# Side-chain changes in a minibinder against a universal stress protein

The target is a universal stress protein from Burkholderiaceae.

Target sequence: MTGAAYSKIVVAVDGSSTSELAVDEAIRVASAGGATVLALYVVDTGTPMFDAGYYDPSQLQKAFEESGQRALQGAAQRLARAGVAHESRLVTAAAVPGDIGASINEAAREWGADLLVIGTHGRRGVRRLVLGSVAEAVIRQSTVPVLLVRGEAKND

Starting binder sequence: SKEKIKQFRIAVLLIGLKKAIDHIEKMKEKDDEDLRTLKELREYYEEFRKNRNIDVKTIRKVYKFASDVLKDYDLMNMKNFLDDVFN

The two are predicted to dock like this:
Amino acid sequence: MTGAAYSKIVVAVDGSSTSELAVDEAIRVASAGGATVLALYVVDTGTPMFDAGYYDPSQLQKAFEESGQRALQGAAQRLARAGVAHESRLVTAAAVPGDIGASINEAAREWGADLLVIGTHGRRGVRRLVLGSVAEAVIRQSTVPVLLVRGEAKND
Amino acid sequence: SKEKIKQFRIAVLLIGLKKAIDHIEKMKEKDDEDLRTLKELREYYEEFRKNRNIDVKTIRKVYKFASDVLKDYDLMNMKNFLDDVFN
Repeated sequence: MTGAAYSKIVVAVDGSSTSELAVDEAIRVASAGGATVLALYVVDTGTPMFDAGYYDPSQLQKAFEESGQRALQGAAQRLARAGVAHESRLVTAAAVPGDIGASINEAAREWGADLLVIGTHGRRGVRRLVLGSVAEAVIRQSTVPVLLVRGEAKND
Repeated sequence: SKEKIKQFRIAVLLIGLKKAIDHIEKMKEKDDEDLRTLKELREYYEEFRKNRNIDVKTIRKVYKFASDVLKDYDLMNMKNFLDDVFN
């Protein structure tokens, strides 16, 4: 048998139903070859949060991190129920501020991923199947195959 | 306190509105719907930035609008955070 199966799969999590579909696809691929899945959530406040008047930036960051941890816990539970070996990672220091895709690619490279799985969905109304900004950035910079999982309004 | 929660929600909403504004402003091409959305985002942003005594119904309405816009432009990490704070 060749070593054609993937062994280290990163799945990008964002708390959406589309990212849940991405986790499910990562499970399907990982189960076929016995791969380990890294569920990855990027906390990226990007720009300074100065315009809200007074507010403590560390409280906002902590709340954002807690929200990301909850999304990762959901993904980890799905992976565990499927019997898939997995890790979770919250990325709190952006590789490029405001560019979640760059942070995903950097974390995947550091972890040694051989496949990236990401969800994407079309914009409302006029535009059909338009890649999201995260998916576009990931594809532009990725050095490994990228599996795009398309969300539909009927998926919930 | 209820007032602290309300003020935190306003702060997060401002950040969500600003994220959407910044994203749309950077797009190289914008159609009429993009421009209408941007105008509405800017109007809510300015209103919420200057007025600290906004009623809960208005906050909830603008939250739903901001959440929908963030989804439409694939700003899902921010949408997830905003939804968590409001639900």

All structures and binding effects here are computed estimates that would need testing by experiment.

Trial 1. Once asparagine 77 is changed to histidine, the binder is predicted to hold the target about as before. His77 still rests against target Asp14, Tyr41 and Ile100, but the hydrogen bonds to Tyr41 and the Val42 backbone disappear. The retained packing may be enough here. Asn77 stays.

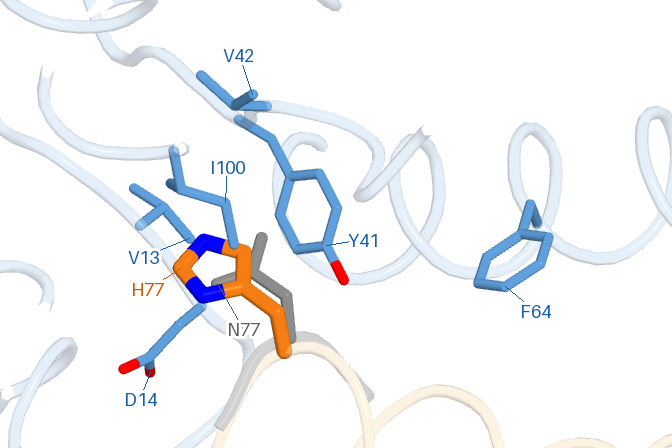
Asparagine 77 (gray) to histidine (orange), with target residues including Asp14, Tyr41, Val42 and Ile100 in blue. These views use one predicted model apiece and draw its polar contacts as dashes; a bond that most other predictions lack is treated as absent in the text.

Trial 2. The predicted effect of isoleucine 15 to valine on binding is positive. The shorter side chain keeps target Met49 but releases Leu60, which binder Ala11 now touches. Binder Lys19 also reaches target Asp44, while binder Glu33 loses its salt bridge to target Arg124. Less bulk may let the first helix settle more comfortably. Val15 is carried forward.

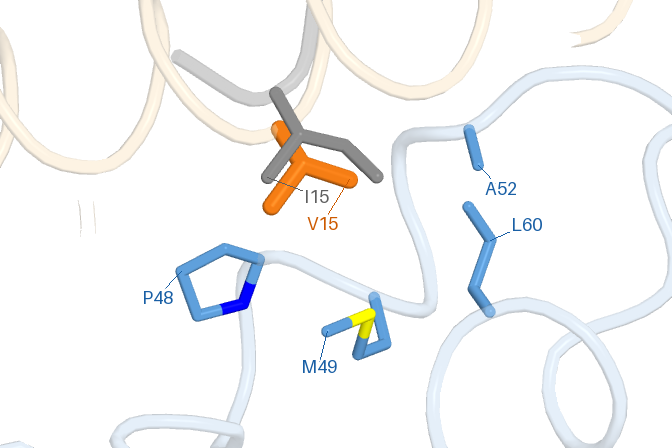
Isoleucine 15 to valine, beside target Pro48, Met49, Ala52 and Leu60.

Trial 3. Tyrosine 45 to methionine, together with phenylalanine 81 to leucine, is modelled as unfavorable for binding. Met45 loses the tyrosine's hydrogen bond to target Asp51, while Leu81 still meets target Ala63 and Phe64. The binder shifts, its first helix trading contacts with target Ala52, Tyr55 and Leu60 for others with Tyr54 and Gln59. Neither change can be blamed alone, and both are dropped.

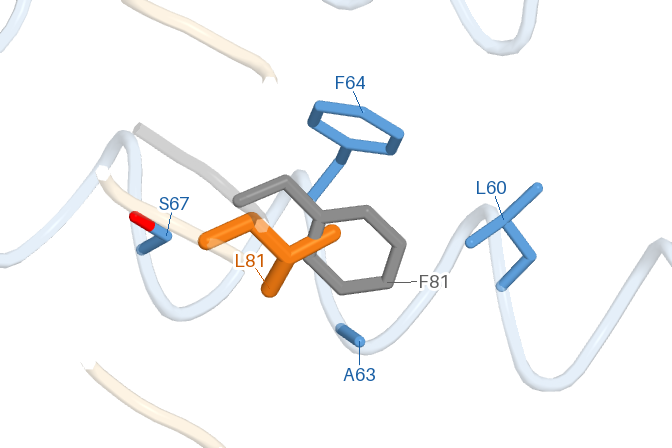
Phenylalanine 81 to leucine, beside target Leu60, Ala63, Phe64 and Ser67.

Trial 4. With leucine 14 changed to isoleucine, the binder is expected to bind much as before. Both isomers lie against target Ala52, suggesting that this hydrophobic contact tolerates either branching pattern. Leu14 remains.

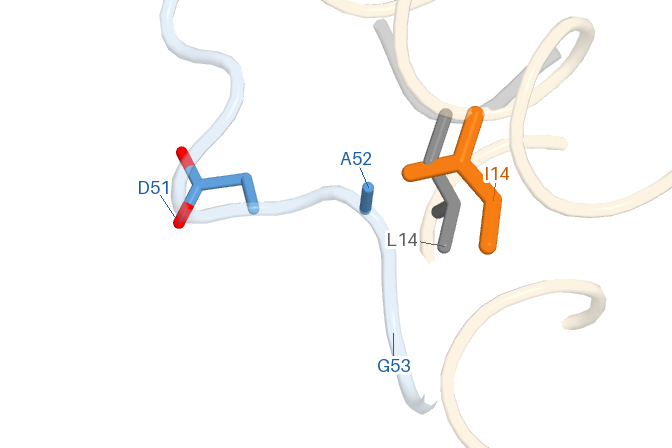
Leucine 14 to isoleucine, near target Asp51, Ala52 and Gly53.

Trial 5. The computed effect of asparagine 80 to leucine on binding is negative. Leucine lies along target Asp14, Gly15 and Ser16 but cannot replace the amide's hydrogen bonds to Tyr41 and Ser67. Contacts with target Met49, Asp51 and Ala52 are also lost elsewhere. The target's hydroxyl groups probably favor a polar partner here, and Asn80 is retained.

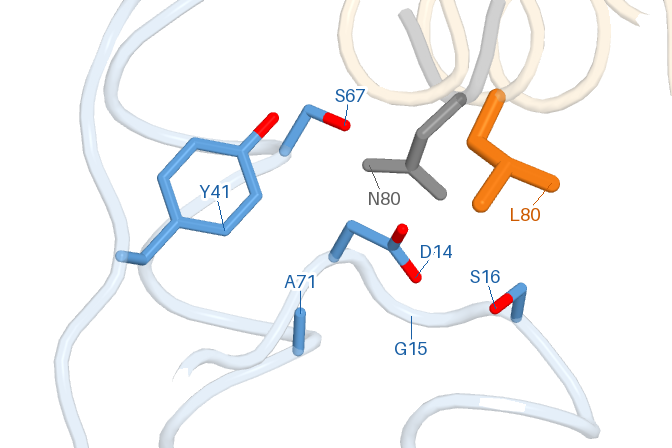
Asparagine 80 to leucine, among target Asp14, Gly15, Ser16, Tyr41 and Ser67.

Trial 6. Tyrosine 45 to histidine has essentially no effect on predicted binding. The smaller ring only grazes target Asp51, to which tyrosine donates a hydrogen bond, and binder Lys19 leaves target Asp44. These contacts therefore seem dispensable. The best design so far keeps Tyr45.

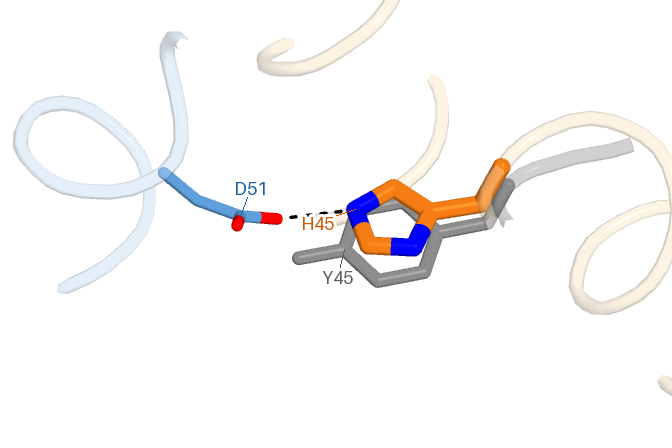
Tyrosine 45 to histidine, near target Asp51.

Trial 7. Once histidine 23 is changed to asparagine and lysine 71 to tyrosine, the binder is predicted to bind more tightly. Asn23 forms a hydrogen bond with target Ser133, which histidine hardly reaches. Lys71 has no lasting partner, whereas Tyr71 lies against target His121 and Lys154, with hydrogen bonds from its own backbone to His121 and from its side chain to the Lys154 backbone. Binder Met27 and Asp74 gain contacts with target Arg123 and Thr120 respectively, although binder Tyr45 loses its bond to target Asp51. Either change or both could be responsible, and both are carried forward.

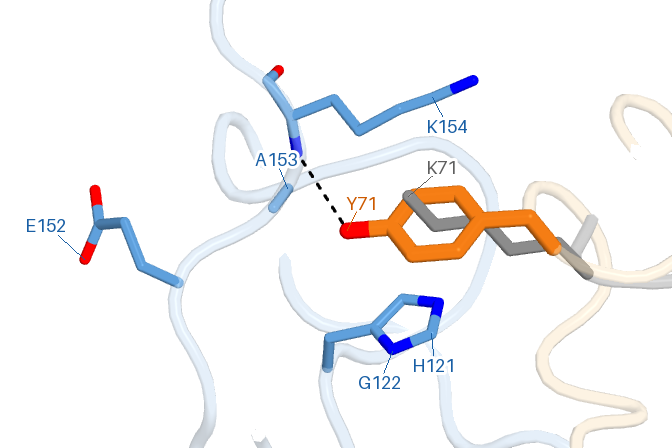
Lysine 71 to tyrosine, near target His121, Gly122 and Lys154.

Trial 8. The predicted effect of phenylalanine 81 to arginine on binding is strongly negative. Arginine keeps target Phe64, leaves Ala63, and hydrogen-bonds to Tyr41 and the Val42 backbone. Despite some new contacts elsewhere, binder Asn77 loses its backbone bond to target Tyr41, and binder Asn80 loses its bond to target Ser67 and its packing against Asp14. The long, charged side chain may disrupt this polar network. The change is dropped.

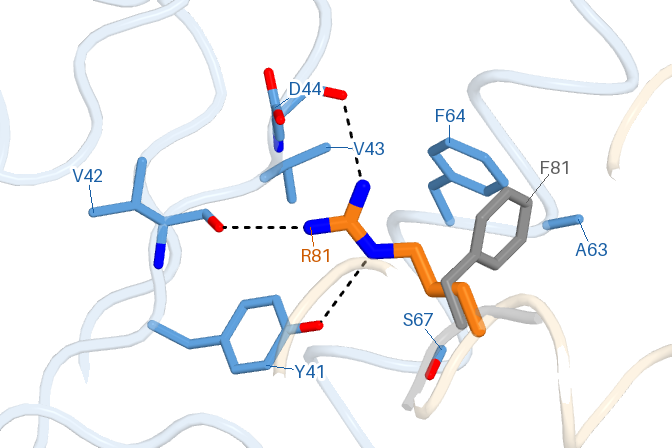
Phenylalanine 81 to arginine, among target Tyr41, Val42, Phe64 and Ser67.

Trial 9. Phenylalanine 81 to methionine makes little difference to modelled binding. Methionine keeps the contact with target Phe64 but not Ala63, and binder Asn77 parts from target Ile100. An aromatic ring is apparently not required here. The change is not adopted.

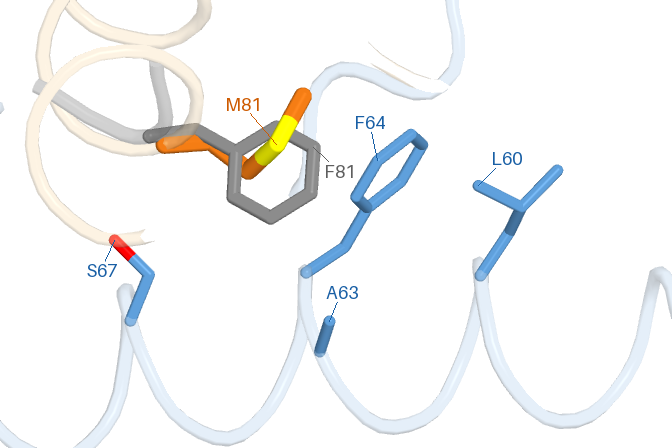
Phenylalanine 81 to methionine, beside target Leu60, Ala63, Phe64 and Ser67.

Trial 10. With aspartate 74 changed to tyrosine, the binder is expected to bind more loosely. Aspartate, in a binder loop, hydrogen-bonds to target Thr120 and His121, while tyrosine bonds instead to the backbones of His121 and Val130. Binder Asn23, Met27 and Tyr71 all lose contacts, suggesting that the bulky ring unsettles a site suited to a compact carboxylate. Asp74 stays.

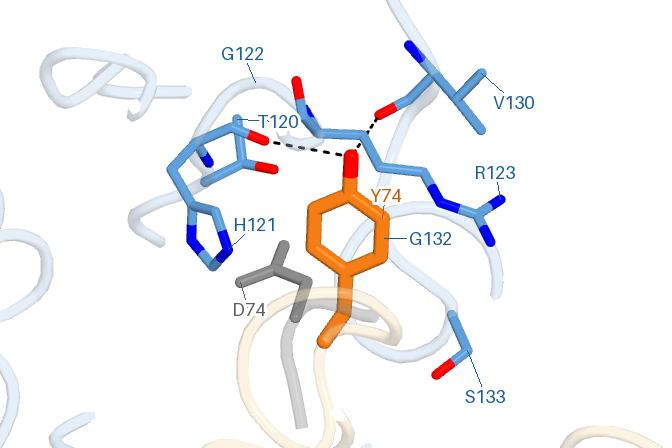
Aspartate 74 to tyrosine, among target Thr120, His121, Val130 and Gly132.

Trial 11. The computed effect of glutamate 33 to aspartate with aspartate 84 to glutamate is roughly neutral. The shorter Asp33 loses the salt bridge to target Arg124 that Glu33 makes in the best design so far. Glu84 preserves both the hydrogen bond to target Ser67 and the salt bridge to Arg70, so either acid seems to fit there. Neither change is kept.

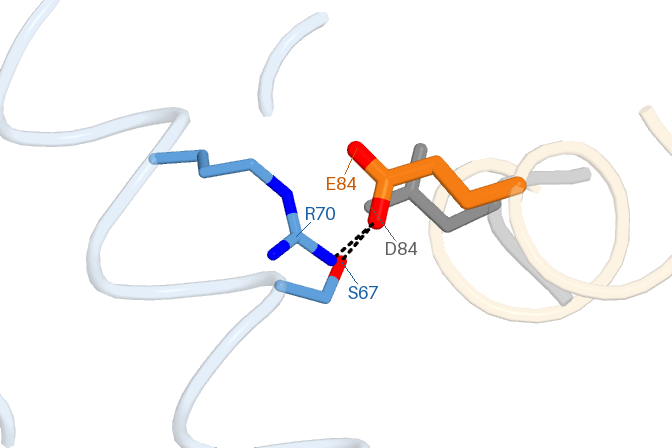
Aspartate 84 to glutamate, beside target Ser67 and Arg70.

Trial 12. Lysine 64 to glutamate has no appreciable effect on predicted binding. Neither side chain, on the binder's third helix, makes lasting contact with the target, which probably explains why reversing the charge matters so little. Lys64 remains.

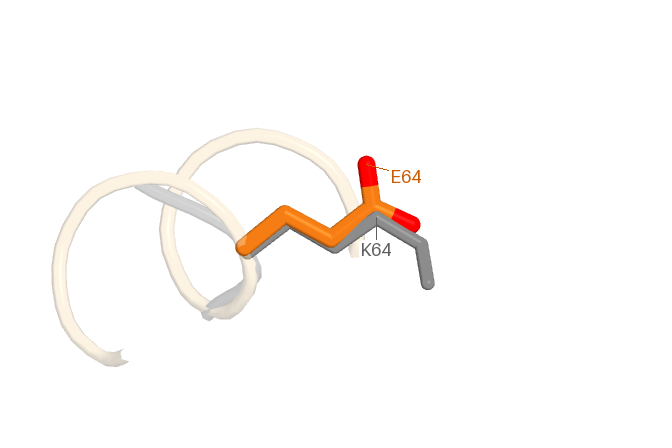
Lysine 64 to glutamate, with no target residue close enough to show.

Trial 13. Once glutamate 33 is changed to serine, the binder is predicted to bind about as before. Serine gives up the salt bridge to target Arg124, while binder Asp72 comes to rest against that arginine. As with aspartate at position 33, the result suggests that the bridge contributes little. Glu33 stays.

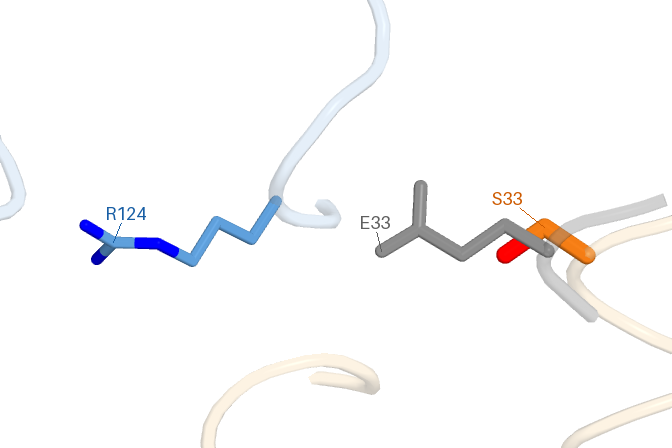
Glutamate 33 to serine, near target Arg124.

Trial 14. The modelled effect of phenylalanine 8 to histidine on binding is neutral. Phenylalanine sits against target Tyr55, Leu60 and Ala63. Histidine keeps only Tyr55 but adds a hydrogen bond to it, which may offset the lost hydrophobic contact. Phe8 is retained.

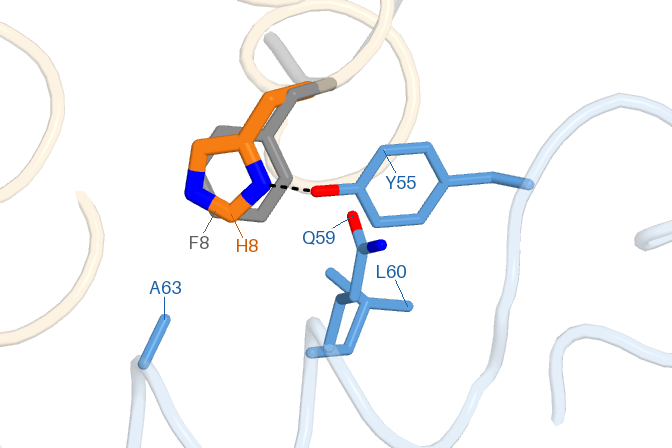
Phenylalanine 8 to histidine, beside target Tyr55, Gln59, Leu60 and Ala63.

Trial 15. Phenylalanine 81 to glutamate is predicted to be favorable for binding. Glutamate leaves target Ala63, stays against Phe64, and hydrogen-bonds to Tyr41 and the Asp44 backbone. Among shifts elsewhere, binder Val12 and Leu14 meet target Phe64 and Met49 respectively. Charge pairing does not explain the gain, since target Asp44 is also acidic. More plausibly, glutamate supplies bonds that phenylalanine, leucine and methionine do not, while sparing the bond between binder Asn77 and target Tyr41 that is lost with arginine. Glu81 is carried forward.

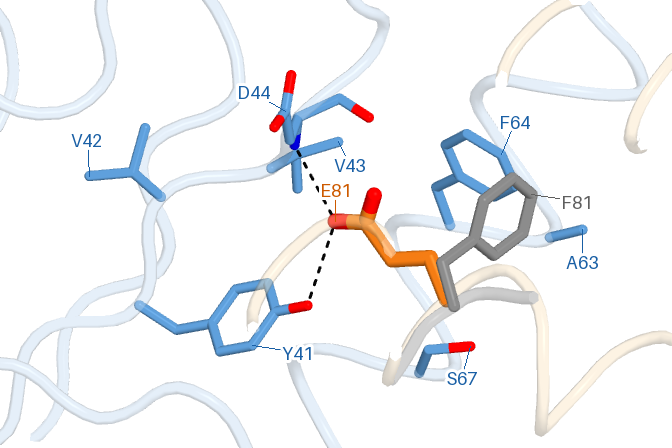
Phenylalanine 81 to glutamate, among target Tyr41, Asp44, Ala63 and Phe64.

Trial 16. With tyrosine 71 changed to histidine, the binder is expected to bind much as before. Histidine keeps the contacts with target His121 and adds hydrogen bonds to Asp156 and the Ala153 backbone. These partners lie at the end of the target chain, where flexibility may limit their value. Tyr71 stays.

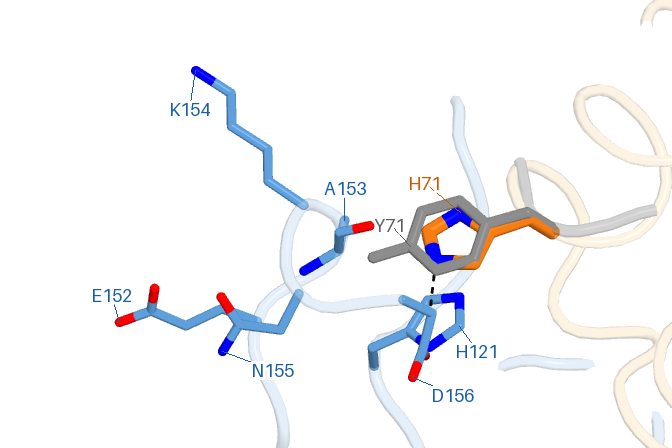
Tyrosine 71 to histidine, near target His121, Ala153 and Asp156.

The best design overall combines isoleucine 15 to valine, histidine 23 to asparagine, lysine 71 to tyrosine and phenylalanine 81 to glutamate. It is predicted to bind far better than the starting design, and its interface is modelled with confidence.

Final binder sequence: SKEKIKQFRIAVLLVGLKKAIDNIEKMKEKDDEDLRTLKELREYYEEFRKNRNIDVKTIRKVYKFASDVLYDYDLMNMKNELDDVFN

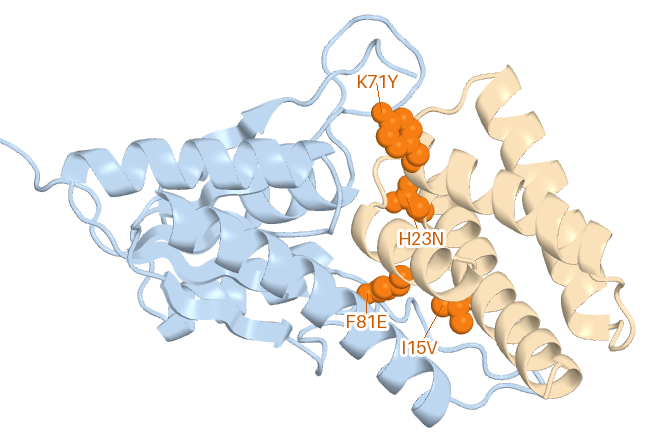
The whole final complex, with the target pale blue, the binder pale orange and the changed side chains as orange spheres.

Against this target, the predictions favor a polar cluster on the binder's fourth helix, where Asn77, Asn80 and Glu81 hydrogen-bond to target Tyr41, with an acid at binder position 84 facing target Ser67 and Arg70. Around target Thr120, His121 and Ser133, they favor the compact binder Asp74 along with Asn23 and Tyr71, whose benefit is seen only as a pair; histidine serves about equally at 71. On the first helix they favor hydrophobic contact with target Met49, Leu60 and Phe64, with valine preferred to isoleucine at binder position 15.

Binder positions 8, 14, 33, 45, 64 and 77 tolerate the single changes tried. The predictions disfavor leucine at 80, tyrosine at 74, methionine at 45 combined with leucine at 81, and above all arginine at 81. New hydrogen bonds do not by themselves improve predicted binding, and they appear most useful when the neighboring polar contacts survive.